The target is a DRTGG domain-containing protein.

Target sequence: MRFPDISSCLECEEYHRGEAYESAVVEYVTAGDLMSEVLVFDKENLLLITALNSEQTLRTAHVVDALGVVLVNGKRPSDAMIKLASEMGISLLSTKKTLFDTCVALHYLISKAECGA

Starting minibinder: GPPRIVAHQELRDGKRVAIAVGRRPSTGEIIIVRIESEHLEPPDDDLVNYFVKDPARAAQVRALMRRLLDLGDRLQSPEAQRIAEEIFRLAQ

Co-folded model of the target and the binder:
Amino acid sequence: MRFPDISSCLECEEYHRGEAYESAVVEYVTAGDLMSEVLVFDKENLLLITALNSEQTLRTAHVVDALGVVLVNGKRPSDAMIKLASEMGISLLSTKKTLFDTCVALHYLISKAECGA
Amino acid sequence: GPPRIVAHQELRDGKRVAIAVGRRPSTGEIIIVRIESEHLEPPDDDLVNYFVKDPARAAQVRALMRRLLDLGDRLQSPEAQRIAEEIFRLAQ
């Protein structure tokens, strides 16, 4: 799945678009708030879904070479986080959906080639 | 093949902290980050063992990861880069 489809499906607020925003293909998704578990998730073309609204989320995403981060529960990243996402080349989005509902929506997007409106 | 990430976590001053080194596959660039979170797992999980299977090498890697933690704000320094390169050499 690609970021424009993810953003549309999740009704995201977009805070930064990474350079390859439209062309990058998200292949794996990990969701959670424990960054130690993200660090052991050794996959490429990764999207991170989290409620952890922190610069540490971006440091974690950066070191694992994630394509982007979706913040759940309508969380708004700080200006410092947006700047870090820009410097790191990481797409930074937010959705009003809960963590669970976000994961369900993305699962359907993968399974059905699009997310229902 | 060798791991793209090596990580260590421990308890410092009542807070869980992690240090991670990553190698970007496309460029070979080494990225070093410190992560502090009240949401990290308890320190009884030995993250280095997840990445480095040989016990003697894992012990050496833990020592180097602690040296990175001790650098504080100097994780972008040449010294931090040399430490991270040695970590990856040992992790093979």

Every structure and binding outcome here comes from prediction, and nothing has been measured.

## Round 1: I31V/V33L

Both mutations fall in the binder's third strand, which lies against a target helix: Ile31 touches the target's His62 and Val63, and Val33 its Arg59 and Val63. The predicted effect is negative, so the starting design remains the baseline. The variant cannot be placed reliably on the target. Shortening one side chain while lengthening its neighbor may spoil the fit, though their separate effects are unknown here.

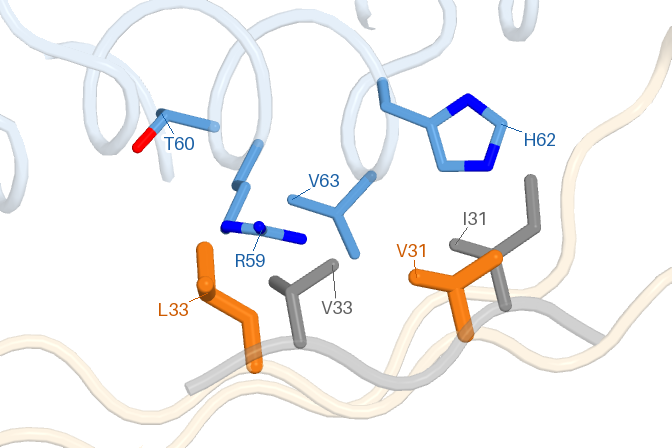
I31V/V33L beside the target's Arg59, Thr60, His62 and Val63, with old side chains gray, new ones orange and target residues blue. Only one of the repeated predictions is pictured each time, with dashes for its possible hydrogen bonds; the description keeps to bonds found in a majority of the models.

## Round 2: L40S

Leu40, in a binder loop, rests against the target's Met35 and Ser36. Replacing it with a small polar serine is predicted to be beneficial, and L40S joins the baseline.

Ser40 makes no lasting contact with the target. The binder's Glu41 loses a backbone hydrogen bond to the target's Ser36, but is also no longer close to the target's like-charged Glu37. The binder's Arg24 gains a hydrogen bond to the backbone of the target's His62. The benefit may come from the loop resettling and easing that repulsion.

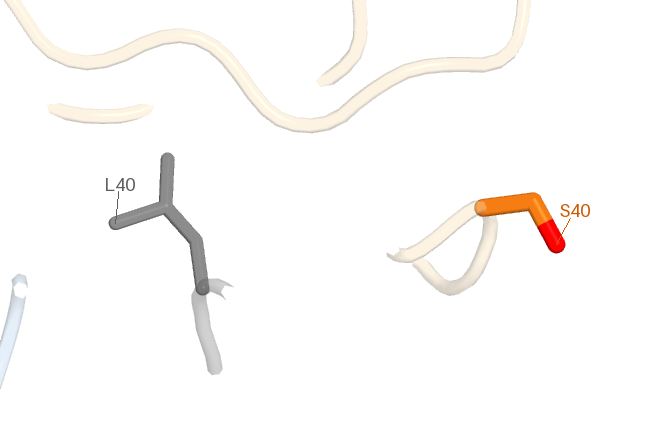
L40S, with the old binder laid onto the new pose and no target residue near enough to draw.

## Round 3: I31V

This mutation removes one carbon from the binder's Ile31, which contacts the target's His62 and Val63. It is predicted to be deleterious and is dropped. Val31 reaches the same residues, but the binder's Arg24 loses a hydrogen bond to His62, while its Tyr50 gains one to the backbone of the target's Val40. Valine probably fills the space less snugly than isoleucine.

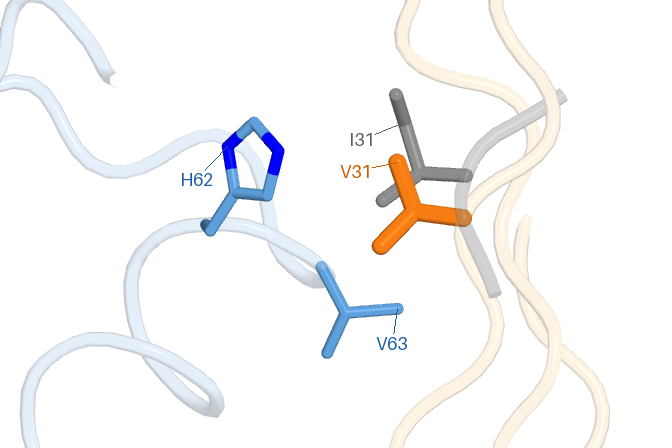
I31V beside the target's His62 and Val63.

## Round 4: F51L

Phe51, in the binder's first helix, lies against the target's Val40. With leucine in its place, the predicted effect is strongly negative and the baseline stands. No dependable binding pose emerges. Leucine is also hydrophobic, so the ring's size and flat shape seem to matter, whether for covering Val40 or for supporting the binder's own fold.

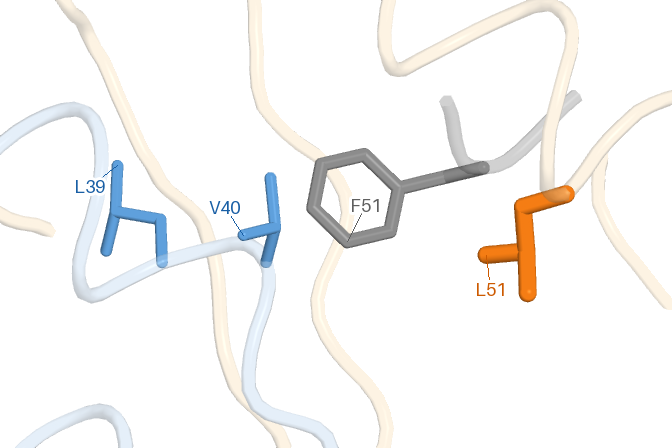
F51L beside the target's Leu39 and Val40.

## Round 5: R16V/I35Y

Arg16, in the binder's second strand, only grazes the target's Leu34, while Ile35, in the third, sits against the target's Leu39 and Thr60. The pair is predicted to be highly deleterious and is discarded. The model finds no convincing pose. A bulky tyrosine may not fit where the compact isoleucine sits, although R16V could contribute too.

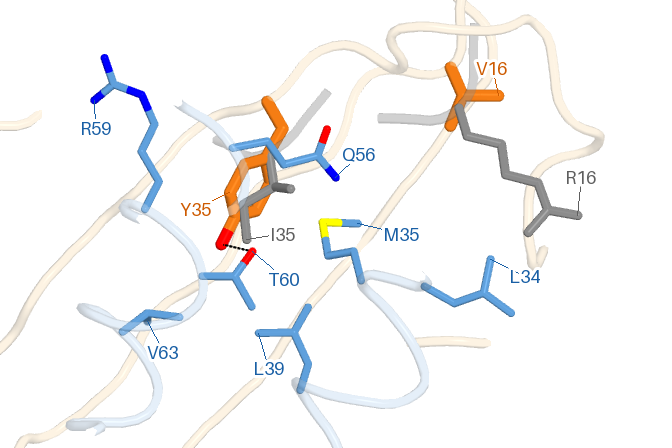
R16V/I35Y with the target's Leu34, Leu39, Gln56 and Thr60 among the residues drawn.

## Round 6: I35Y/L47S

Tyrosine again replaces the binder's Ile35, next to the target's Leu39 and Thr60. Its partner mutation is at Leu47, a first-helix residue that brushes the target's Ser36 and Val40. Here the predicted effect is strongly negative, and neither is kept. The pose is once more uncertain. Tyr35 is the shared suspect in this round and the previous one, but it is not tested alone, and serine at 47 could weaken the helix's hydrophobic packing.

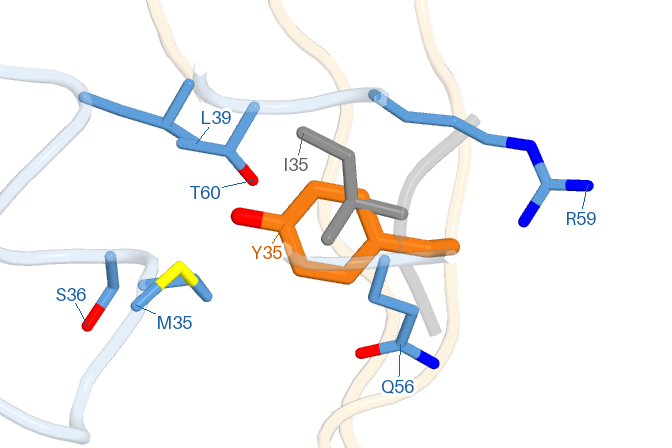
I35Y near the target's Met35, Ser36, Leu39 and Thr60.

## Round 7: R24W

The binder's Arg24, in the second strand, forms a salt bridge with the target's Asp65 and hydrogen bonds with the side chain and backbone of its His62. Tryptophan here is predicted to be severely deleterious, so arginine stays. The variant has no trustworthy pose. A rigid, uncharged ring cannot pair with the aspartate as a flexible, positive arginine does, which likely explains the loss.

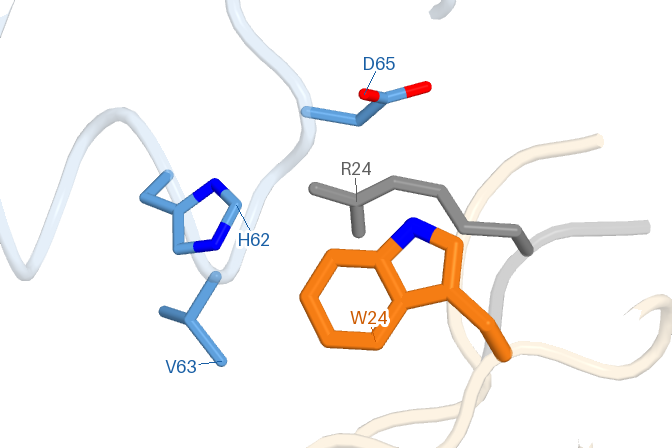
R24W beside the target's His62, Val63 and Asp65.

## Round 8: V33A/E41S

The binder's Val33 contacts the target's Arg59 and Val63, while its loop residue Glu41 has no persistent partner in the baseline. The predicted effect of shrinking both is positive, and the baseline becomes V33A/L40S/E41S.

Ala33 keeps only the Val63 contact, and Ser41 makes no consistent one. Alanine may let the strand sit closer to the target helix, and serine removes a negative charge from a loop near the target's Glu37. Either could account for the gain.

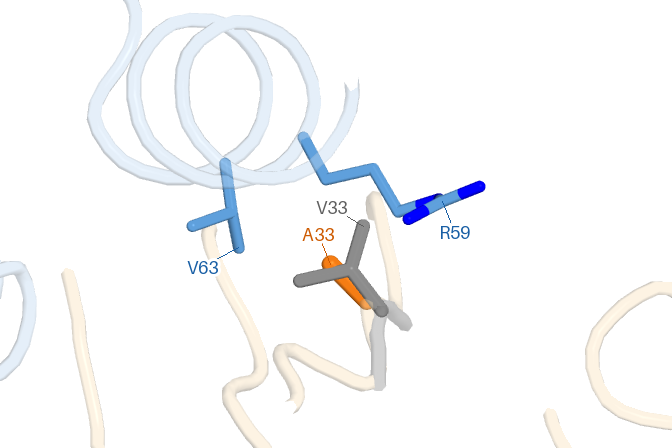
V33A beside the target's Arg59 and Val63.

## Round 9: I31V/F51L

Two earlier mutations are combined, at the binder's Ile31 (against the target's His62 and Val63) and Phe51 (against its Val40). Together they are predicted to be strongly deleterious, leaving the baseline unchanged. Val31 retains its partners, but Leu51 no longer holds Val40. The binder's Arg24 loses its hydrogen bond to the His62 backbone, while its Arg4 gains a backbone hydrogen bond to the target's Asp42. Each mutation was unfavorable alone, so both probably contribute.

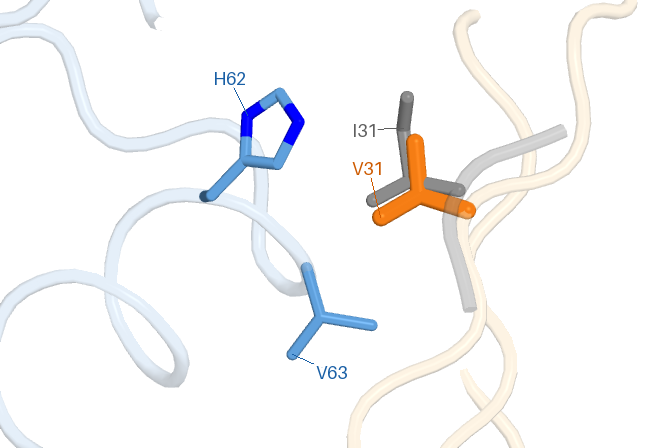
I31V beside the target's His62 and Val63.

## Round 10: I31P

Proline replaces the binder's Ile31 in the strand facing the target's His62 and Val63. The predicted effect is negative by a wide margin, and Ile31 is retained. Pro31 still touches both residues, but the binder's Ala20 loses Val63, and its Ile5 picks up the target's Asp42. Proline lacks the backbone NH used in strand pairing, so it may distort the sheet as well as fill the site less fully.

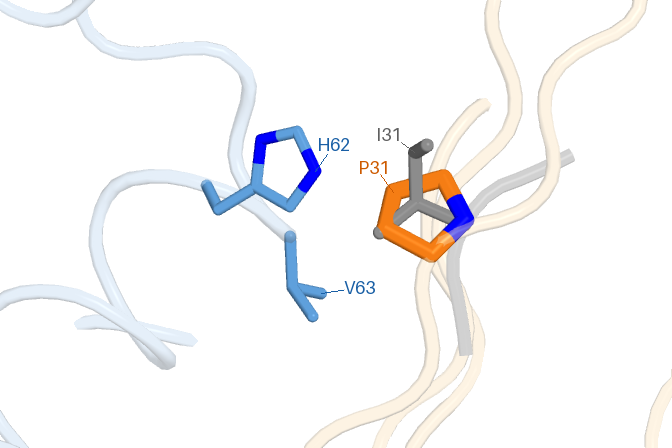
I31P next to the target's His62 and Val63.

## Round 11: R34H/E36Q

In the binder's third strand, Arg34 makes glancing contact with the target's Gln56 and Arg59, and Glu36 hydrogen bonds through its backbone to Gln56. This pair is predicted to be deleterious and is not carried forward. Gln36 preserves the backbone bond and His34 adds one to Arg59, while the binder's Arg4 loses its hydrogen bond to the backbone of the target's Lys43. These small shifts offer no clear explanation.

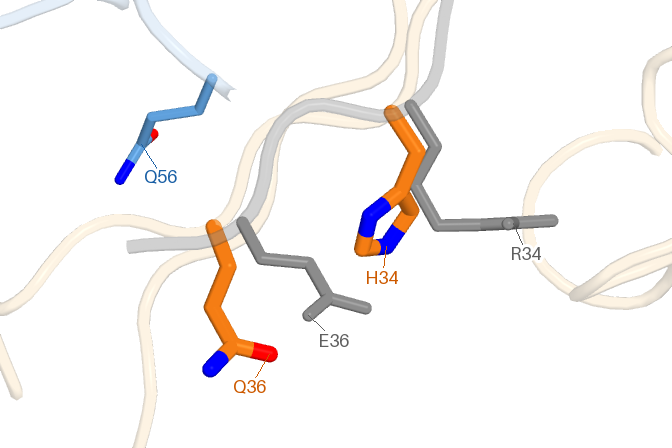
R34H/E36Q with the target's Gln56.

## Round 12: A33Y/L47Q

The binder's Ala33 touches the target's Val63, and its Leu47 lightly meets the target's Ser36 and Val40. For these mutations the predicted effect is strongly negative, and the baseline holds.

Tyr33 spreads across the target's Arg59, Thr60 and Val63, and Gln47 lies against Val40. New contacts appear elsewhere, including a salt bridge from the binder's Arg4 to the target's Asp65, but the binder's Ile35 loses Thr60. The large ring may push the strand out of position despite the added contacts, though a cost from L47Q cannot be excluded.

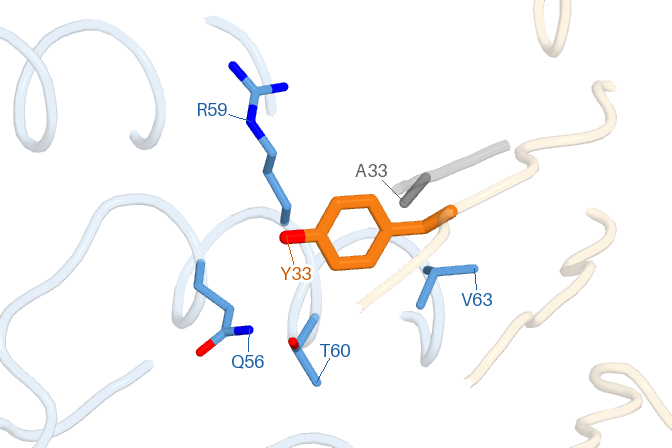
A33Y among the target's Gln56, Arg59, Thr60 and Val63.

## Round 13: F51K

A charged lysine takes the place of the binder's Phe51, which covers the target's Val40. The mutation is predicted to be deleterious and is set aside. Lys51 finds no stable partner, and the binder's Tyr50 also leaves Val40, which the binder's Val48 now touches. The helix appears to shift without the ring. As with leucine, this suggests that phenylalanine's shape helps to seat it.

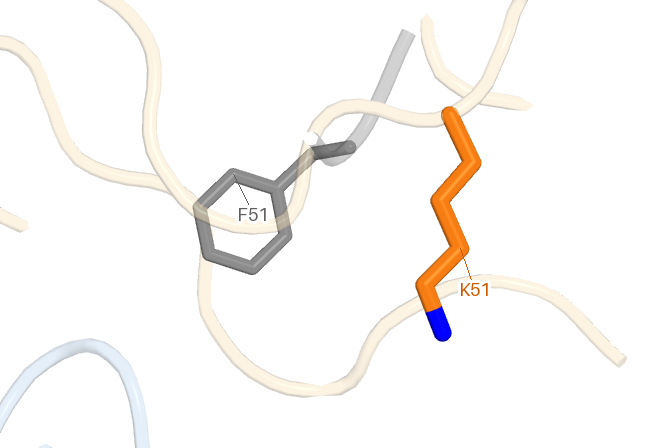
F51K, with the old binder superimposed on the new pose and no target residue close enough to show.

## Round 14: A33M

The only mutation here is at the binder's Ala33, opposite the target's Val63. Methionine is predicted to be highly deleterious, so alanine remains. The binder no longer adopts a reliable pose. Even a flexible hydrophobic side chain seems too large, which points to limited room between this strand and the target helix.

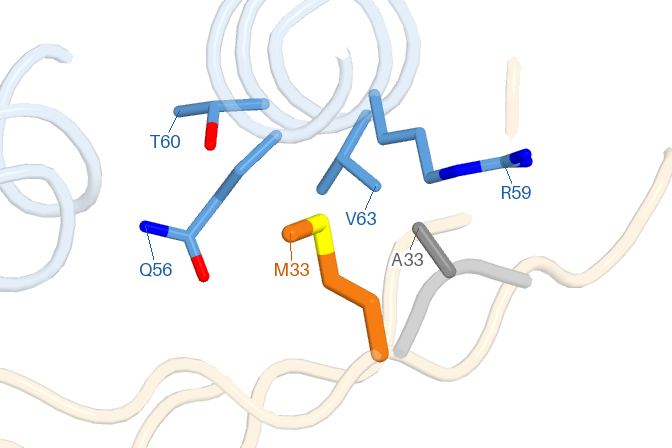
A33M among the target's Gln56, Arg59, Thr60 and Val63.

## Round 15: S40L/Y50R

The binder's Ser40, which has no regular target contact, reverts to leucine. In the first helix, arginine replaces Tyr50, which lies against the target's Val40 and hydrogen bonds to its backbone. The predicted effect is positive, making V33A/E41S/Y50R the baseline.

Arg50 keeps contact with Val40 and forms a salt bridge with the target's Glu37, and Leu40 regains the target's Met35. The binder's Gln9 adds a hydrogen bond to the target's Ser36, and its Arg4 and Ile5 gain contacts with the target's Asp42. Arginine plausibly suits this spot because its aliphatic stem can lie on the valine while its tip reaches the acid. Leucine may be more useful now that Glu41 is gone, but the two mutations are not tested separately.

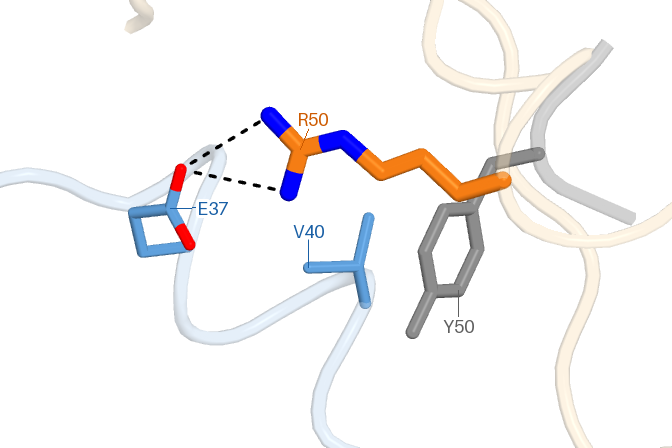
Y50R beside the target's Glu37 and Val40.

## Round 16: I31V/A33L

The binder's Ile31 contacts the target's His62 and Val63, and its Ala33 shares Val63. Valine and leucine at these positions are predicted to be strongly deleterious and are not adopted. Val31 keeps its partners, and Leu33 extends to the target's Arg59 and Thr60. However, the binder's Ile5 and Ala20 both lose Val63, and its Gln9 loses the target's Ser36. Leucine may wedge the sheet away from the helix, adding to the cost of I31V seen earlier.

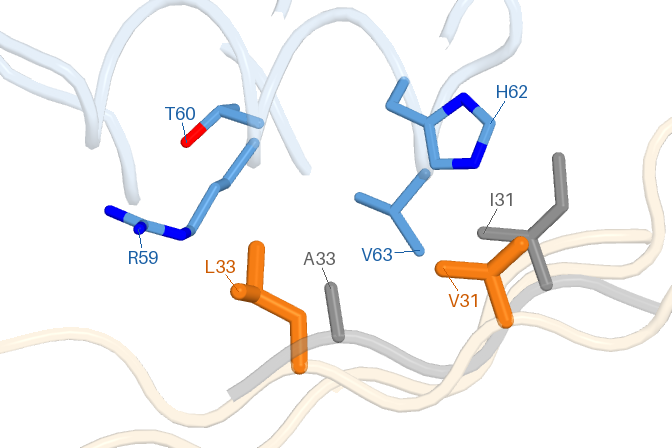
I31V/A33L beside the target's Arg59, Thr60, His62 and Val63.

## Round 17: A18V/E36D

Ala18, in the binder's second strand, just reaches the target's Leu39, and the binder's Glu36 makes a backbone hydrogen bond to the target's Gln56. The pair has a large negative predicted effect, so the baseline is kept. Both contacts survive, but farther away the binder's Arg4 loses contacts with the target's Asp42 and Glu44, and its Ile5 loses Asp42. The binder may shift slightly, although the local contacts do not reveal why.

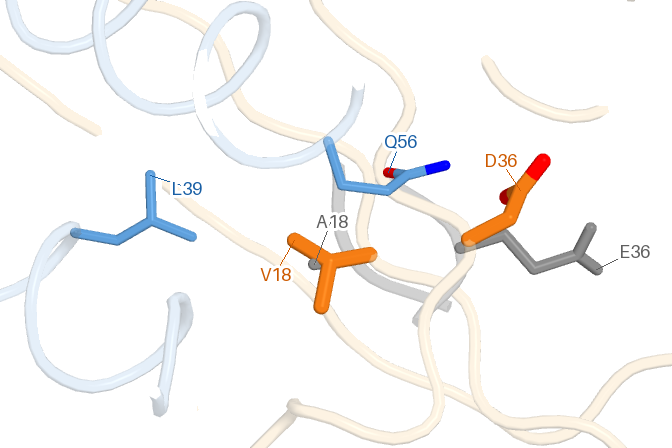
A18V/E36D with the target's Leu39 and Gln56.

## Round 18: R24H/I35N

The binder's Arg24 forms a salt bridge with the target's Asp65, and its Ile35 rests on the target's Leu39. Mutating both is predicted to be severely deleterious, and the variant is dropped. Its placement on the target is uncertain. Histidine is shorter than arginine and mostly uncharged, and asparagine brings a polar group to a hydrophobic contact, so either could be responsible.

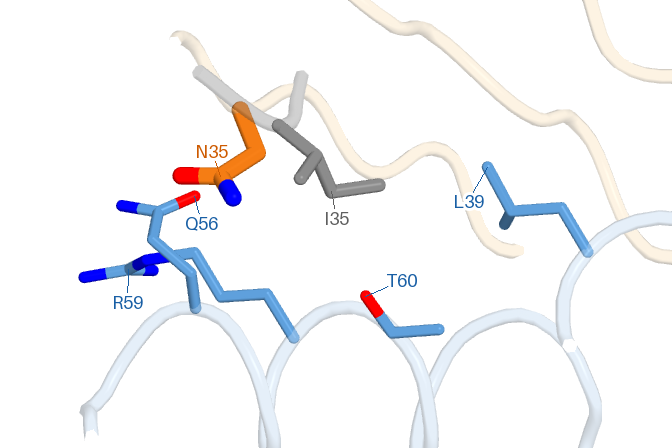
R24H/I35N at position 35, with the variant laid onto the earlier pose near the target's Leu39, Gln56, Arg59 and Thr60.

## The resulting design

The best design is the round 15 baseline, V33A/E41S/Y50R. It is predicted to bind far better than the starting design, with a confidently modelled interface.

Final sequence: GPPRIVAHQELRDGKRVAIAVGRRPSTGEIIIARIESEHLSPPDDDLVNRFVKDPARAAQVRALMRRLLDLGDRLQSPEAQRIAEEIFRLAQ

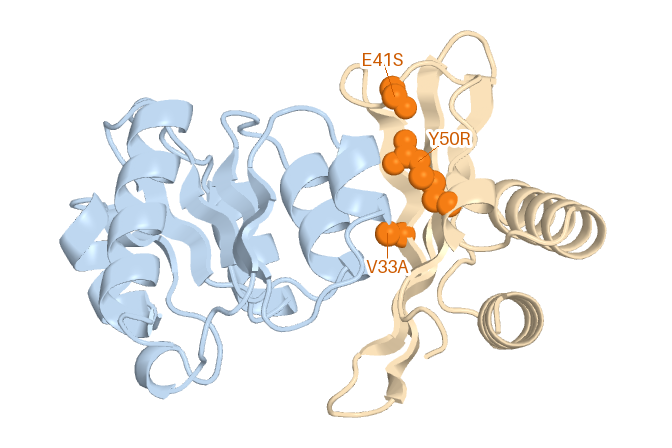
The whole final complex, with the target pale blue, the binder pale orange and side chains that differ from the start as orange spheres.

## What the predictions favor

The predictions favor a closely fitted hydrophobic sheet over the target's Leu39, Val63 and Val64, supplied by the binder's Ile5, Ala7, Ala20, Ile31, Ala33 and Ile35. Binder position 31 prefers isoleucine to valine or proline. Position 33 appears to need a small side chain, as every variant with leucine, methionine or tyrosine there fares worse. Isoleucine is the safest choice at 35, although its replacements are only seen alongside other mutations.

At the target's Val40, the binder's Phe51 is favored over leucine or lysine, with Leu47 and Arg50 in support. Around these hydrophobic patches, the final model pairs binder arginines with target acids: Arg4 with Asp42, Arg24 with Asp65 and Arg50 with Glu37. In the binder's loop, Leu40 meets the target's Met35, and a neutral Ser41 hydrogen bonds to its Ser36.

The predictions argue against bulk at binder position 33, losing the ring at 51, replacing Arg24 and, more tentatively, an acid at 41. Extra contacts alone do not signal a better design, since larger side chains at 33 touch more of the target in variants predicted to bind much worse.